The target is CbpM, a chaperone modulatory protein from Enterobacterales. The site considered here is largely helical, with some loop and strand, and its side chains are mostly nonpolar or acidic.

Target sequence: MANITVTFTITEFCLHTGVTEEELNEIVGLGVIEPYEDDNADWQFDDRAASVVQRALRLREELALDWPGIAVALTLLEENSRLREENRLLLQRLSRFISHP

Starting minibinder, 66 residues: MSLEELFRRVAEAARELIRTSEHPESYRKILAVAETAYGLYRAGDMSGRAFRKIAGIQLERLERML

Modelled complex:
Amino acid sequence: MANITVTFTITEFCLHTGVTEEELNEIVGLGVIEPYEDDNADWQFDDRAASVVQRALRLREELALDWPGIAVALTLLEENSRLREENRLLLQRLSRFISHP
Amino acid sequence: MSLEELFRRVAEAARELIRTSEHPESYRKILAVAETAYGLYRAGDMSGRAFRKIAGIQLERLERML
Repeated sequence: MANITVTFTITEFCLHTGVTEEELNEIVGLGVIEPYEDDNADWQFDDRAASVVQRALRLREELALDWPGIAVALTLLEENSRLREENRLLLQRLSRFISHP
Repeated sequence: MSLEELFRRVAEAARELIRTSEHPESYRKILAVAETAYGLYRAGDMSGRAFRKIAGIQLERLERML
């Protein structure tokens, strides 16, 4: 099965997520997402970056957070997600140990 | 590069751009995020991995602006 990564140019990304190019520059500068650079140093973004920005926009709208606040919040939420997944895997491993004495 | 050195470089780059830019507000925001994130890391509330990720992106971006 082929693994195909869909990427967006700046224009496509802005249309897809609803941010302006000015907002996108701020979002990248704050460290919220990291663009890929192609051979021409043009920014490319993947679906993961789009999901992050869409989540960021919900935080902005629902909590009235500014972009700096969103940057910190998303960093912590991503870490929480990683820790929850690690915990799930550890518990799964313990379950198999207990189940096969 | 240590996380302390990473933070120091981000803070130094941001402060230089704040001093020299006609429009320093974006750099003040970057500095504030870096200072807050480093504080969270030092307090044990943010992992070193998470701090390195956000501050690394900031440093790369700031160095292009200098």

All binding effects described here are inferred from computed structures, and none has been checked by experiment. Each mutant is made from the best design so far, called the incumbent, and compared with it. The first incumbent is the starting design, which cannot be placed on the target with confidence.

What happens when V33S, in the binder's second helix, is combined with Q58I, in its third?

Result: The mutant ranks lower and is set aside. One mutation trades a nonpolar side chain for a small hydroxyl, and the other trades a polar amide for a branched hydrocarbon. Neither design has a reliable bound position, so contacts cannot explain the difference.

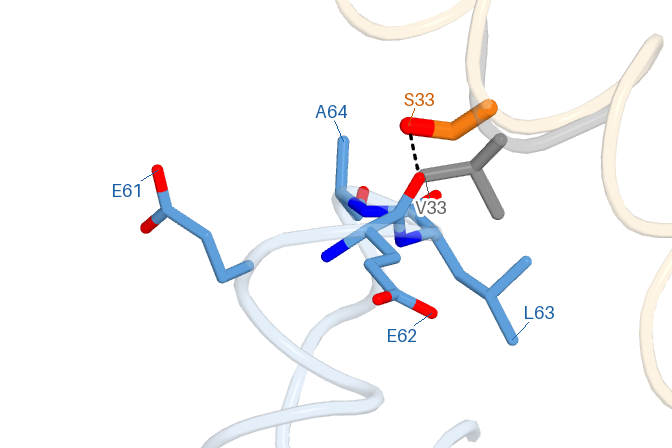
V33S is shown near target Glu61, Glu62, Leu63 and Ala64, with the old binder laid onto the new pose, the old side chain gray, the new one orange and target residues blue. In every panel, a dashed line is a polar contact in that particular model; the description keeps to bonds found in a majority of the models.

How does S47R, in the loop between the binder's second and third helices, affect the design?

Result: Predicted affinity decreases, and Ser47 stays. Arginine might seem a natural partner for an acidic site, but the added positive charge leaves the binder's placement as uncertain as before.

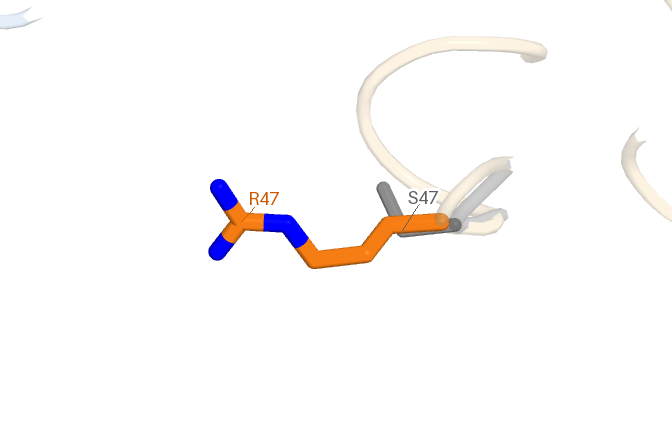
S47R is shown with the old binder superposed on the new pose and no target residue near enough to draw.

What follows from pairing I57Q with Q58T in the binder's third helix?

Result: This is a poorer predicted binder, and neither mutation is kept. Position 57 becomes polar, while position 58 becomes shorter and branched. With no trustworthy model of either complex, the cause remains open.

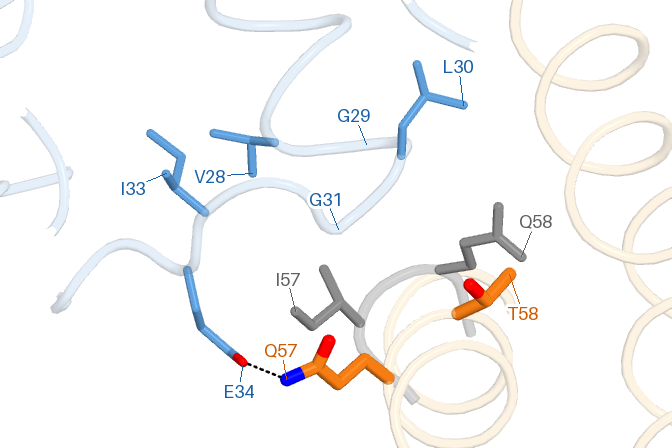
I57Q and Q58T appear with target Val28, Gly29, Leu30, Gly31, Ile33 and Glu34.

How does the binder fare with L40F in its second helix and S47L in the following loop?

Result: The pair is predicted to be damaging, so the incumbent stands. Both mutations add nonpolar bulk, which generally helps only where it can be buried against a matching surface. No dependable binding arrangement emerges.

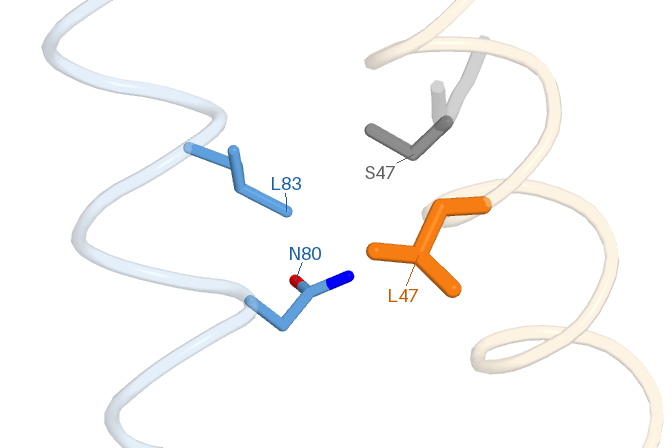
S47L is drawn near target Asn80 and Leu83, with the old binder overlaid on the new pose.

What is the effect of A50I, in the binder's third helix?

Result: The mutant ranks lower, and Ala50 is retained. Isoleucine takes more room than alanine and is less favorable in a helix. Either property could matter, but the binding geometry is too uncertain to tell.

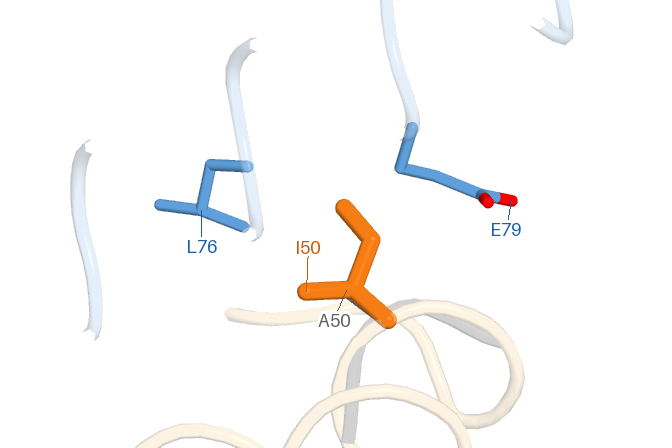
A50I is shown beside target Leu76 and Glu79, with the old binder fitted onto the new pose.

What does Q58T do on its own in the binder's third helix?

Result: Predicted affinity decreases, leaving the starting design in place. There are still no reliable contacts to compare. However, all three mutants that replace Gln58 with a side chain branched near the backbone rank lower, suggesting that glutamine's reach or its better fit to a helix is useful.

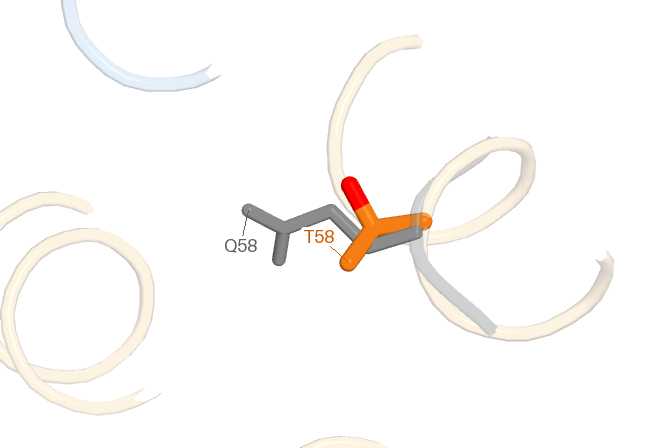
Q58T is shown with the old binder laid onto the new pose and no target residue within drawing range.

How does the design respond to R61Y, toward the end of the binder's third helix?

Result: Predicted affinity increases greatly, and this mutant becomes the incumbent. The binder now has a confident position on the target. Its Tyr61 forms a hydrogen bond with target Asn25 and rests against Asn25, Gly29 and Trp43. Tyrosine plausibly suits this patch because its flat ring can lie over the surface left open by glycine and beside tryptophan, while its hydroxyl offers a polar partner.

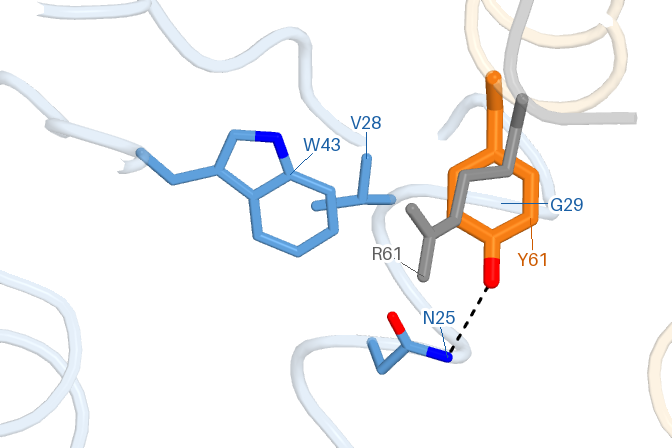
R61Y appears with target Asn25, Val28, Gly29 and Trp43.

What comes of S47Y in the binder's loop together with K53Y in its third helix?

Result: The mutant ranks far lower and is discarded. In the incumbent, binder Ser47 touches and hydrogen-bonds to target Glu79, and binder Lys53 forms a salt bridge with target Glu78. With the tyrosines, the complex is no longer well defined. Losing partners for these neighboring acids is a likely cause, though the share of each mutation is unknown.

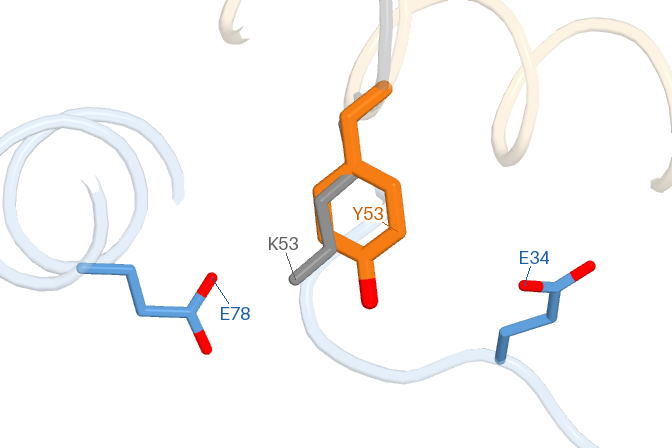
K53Y is shown with target Glu34 and Glu78, the mutant superposed on the earlier design's pose.

Where do R49W and A50K, early in the binder's third helix, leave the design?

Result: It is a much poorer predicted binder, and the incumbent is unchanged. Binder Arg49 originally leans against target Arg82 despite their like charges, and binder Ala50 sits against target Glu79. Removing that repulsion and putting lysine near an acid look sensible by charge alone, yet the mutant cannot be placed reliably. One or both new side chains may be too bulky for this spot.

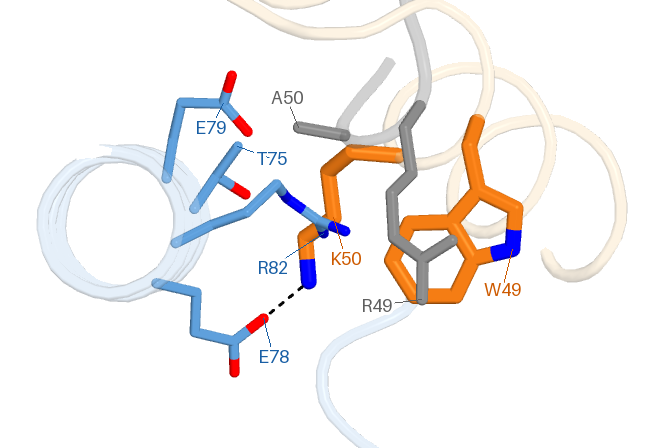
R49W and A50K are drawn with target Thr75, Glu78, Glu79 and Arg82.

What happens with D45W in the binder's loop and Y61L in its third helix?

Result: The combination is predicted to be severely damaging and is dropped. Binder Asp45 only grazes target Leu76, whereas binder Tyr61 engages target Asn25, Gly29 and Trp43. After the mutations, the binding mode becomes uncertain. Leucine has neither ring nor hydroxyl, so Y61L is the stronger suspect, although D45W may contribute.

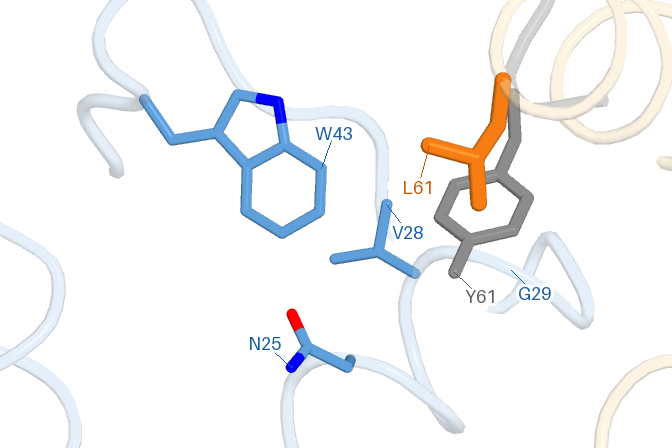
Y61L is shown among target Asn25, Val28, Gly29 and Trp43.

How does I57G, in the middle of the binder's third helix, compare with the incumbent?

Result: It is predicted to be tolerated, ranking about the same, and is not carried forward. Binder Ile57 lies against target Gly31, Ile33 and Glu34, while glycine makes no consistent contact. That nonpolar packing apparently adds little, a reminder that a residue can touch the target without being essential.

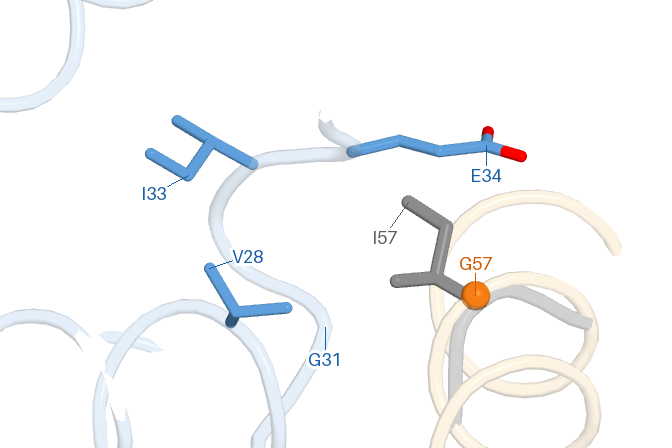
I57G appears with target Val28, Gly31, Ile33 and Glu34.

What does the charge reversal E60K do in the binder's third helix?

Result: It is predicted to be strongly advantageous and joins R61Y in the incumbent. Binder Glu60 holds a negative charge close to target Glu34. Lys60 makes only glancing contact with target Glu34 and Glu37, so the gain probably comes from replacing repulsion with general electrostatic attraction, which needs no tight fit.

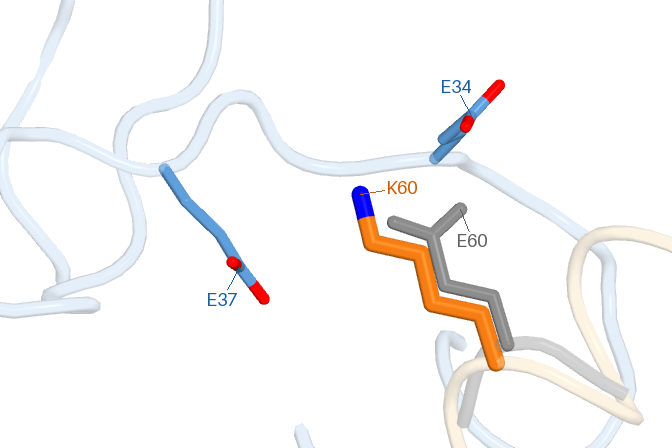
E60K is drawn beside target Glu34 and Glu37.

What is the outcome of I54L with I57A, both in the binder's third helix?

Result: Predicted affinity is essentially unchanged, and the incumbent stays. Binder Ile54 meets target Gly31, Ala71 and Thr75, but leucine keeps only Gly31. Binder Ala57 retains only target Glu34, and binder Val33 loses contact with target Ala71. Meanwhile, binder Lys60 settles against target Glu34 and hydrogen-bonds to the backbone of target Pro35, which may offset the lost packing.

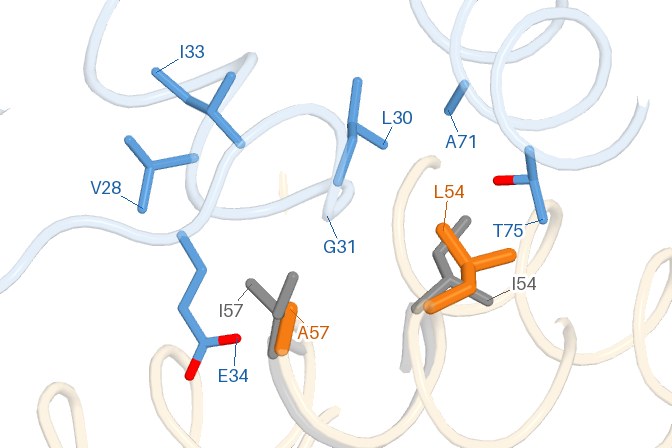
I54L and I57A are shown with target residues including Gly31, Ile33, Glu34, Ala71 and Thr75.

How do Q58W and K60D, in the binder's third helix, perform together?

Result: The mutant ranks far lower and is not adopted. Binder Gln58 normally touches target Leu30 and hydrogen-bonds to its backbone, while binder Lys60 lies near target Glu34 and Glu37. The mutant lacks a credible bound arrangement. Tryptophan may disrupt the close polar fit, and aspartate probably restores the repulsion seen with Glu60, but the two effects cannot be separated.

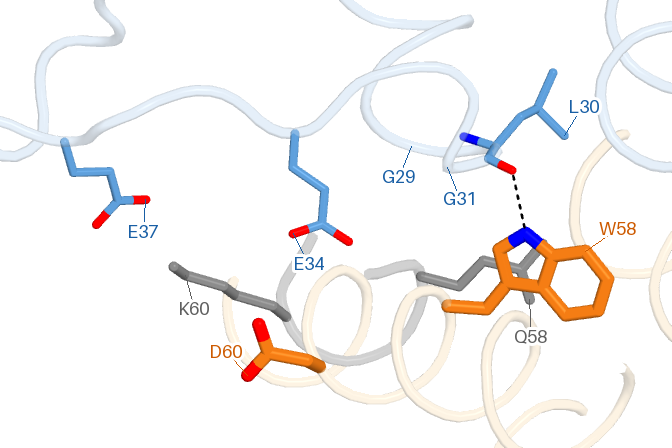
Q58W and K60D appear with target Gly29, Leu30, Gly31, Glu34 and Glu37.

What follows when S26R, in the binder's second helix, accompanies I57R, in its third?

Result: This is a better predicted binder, and both mutations enter the incumbent. Binder Arg57 preserves isoleucine's contacts with target Gly31, Ile33 and Glu34, adding hydrogen bonds to the backbone of Gly31 and Val32 and a salt bridge with Glu34. Binder Arg26 just brushes target Asn25, where serine has no stable contact. The contacts point to Arg57, whose long chain and charged tip suit an acidic loop, although neither mutation is tested alone.

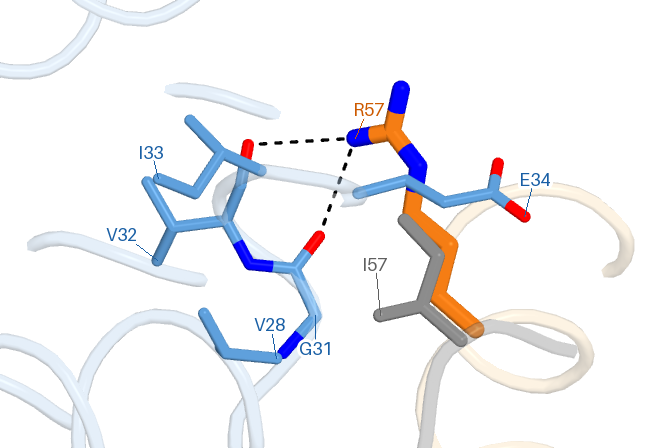
I57R is shown with target Val28, Gly31, Val32, Ile33 and Glu34.

How does V33R, in the binder's second helix, affect the design?

Result: Predicted affinity decreases sharply, so Val33 stays. This valine nestles against target Leu30, Pro68 and Ala71. Arginine gains hydrogen bonds to target Thr75 and the backbone of Leu30 and Ala71, but loses the Pro68 contact. Binder Ile30 also parts from target Leu30, and binder Ile54 from target Gly31 and Ala71. A long, charged side chain seems to pry apart a nonpolar cluster, at a cost the new bonds cannot repay.

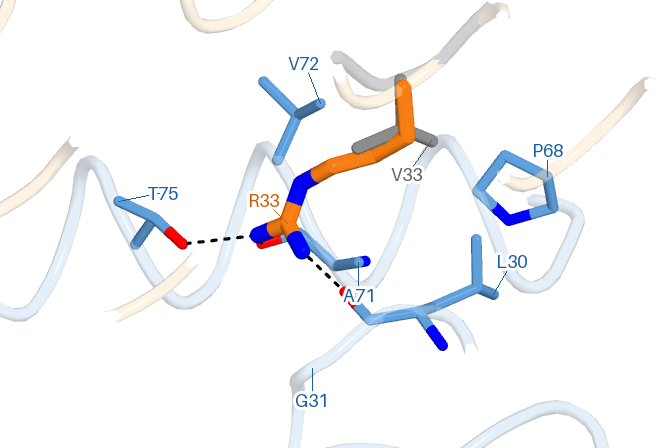
V33R is drawn among target Leu30, Gly31, Pro68, Ala71, Val72 and Thr75.

What is the effect of D45L, in the loop before the binder's third helix?

Result: The mutant ranks about level with the incumbent, which is retained. Like aspartate, leucine only skims target Leu76, and a new contact between binder Thr36 and target Val72 brings no evident benefit. Position 45 appears too peripheral for this swap to matter.

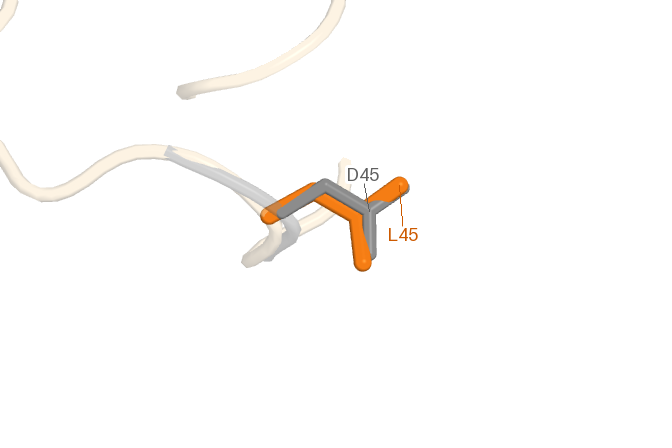
D45L is shown with no target residue close enough to include.

The best design overall carries S26R, I57R, E60K and R61Y. It ranks far higher than the start, and its interface is predicted with confidence.

Final sequence: MSLEELFRRVAEAARELIRTSEHPERYRKILAVAETAYGLYRAGDMSGRAFRKIAGRQLKYLERML

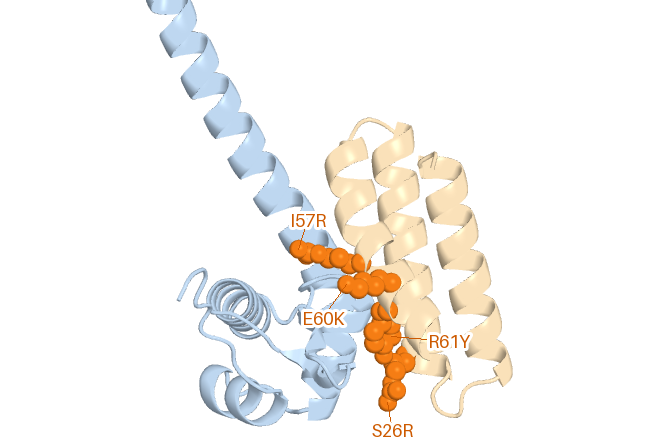
The whole final complex is shown with the target pale blue, the binder pale orange and the side chains that differ from the start as orange spheres.

Against CbpM, the predictions favor an interface carried mainly by the binder's third helix. The clearest preferences are tyrosine at position 61, against target Asn25, Val28, Gly29 and Trp43, and lysine in place of an acid at position 60. Positive charge appears to suit this end of the site: in the final model, binder Arg57 and Lys60 both form salt bridges with target Glu34, and binder Arg64 forms one with target Glu37. Binder Lys29 likewise pairs with target Glu26, although positions 29 and 64 are never varied.

In the middle, the models favor compact nonpolar side chains, with binder Ile30, Val33 and Ile54 covering the patch around target Leu30 and Ala71, and binder Gln58 bonding to the target's backbone. At the other end, they favor keeping the binder's small Ser47 and Ala50 against target Glu79, and its Lys53 opposite target Glu78. They argue against an acid at binder position 60 or arginine at 33 and, less certainly, against extra bulk at 47 and 50 or the replacement of Gln58 or Tyr61.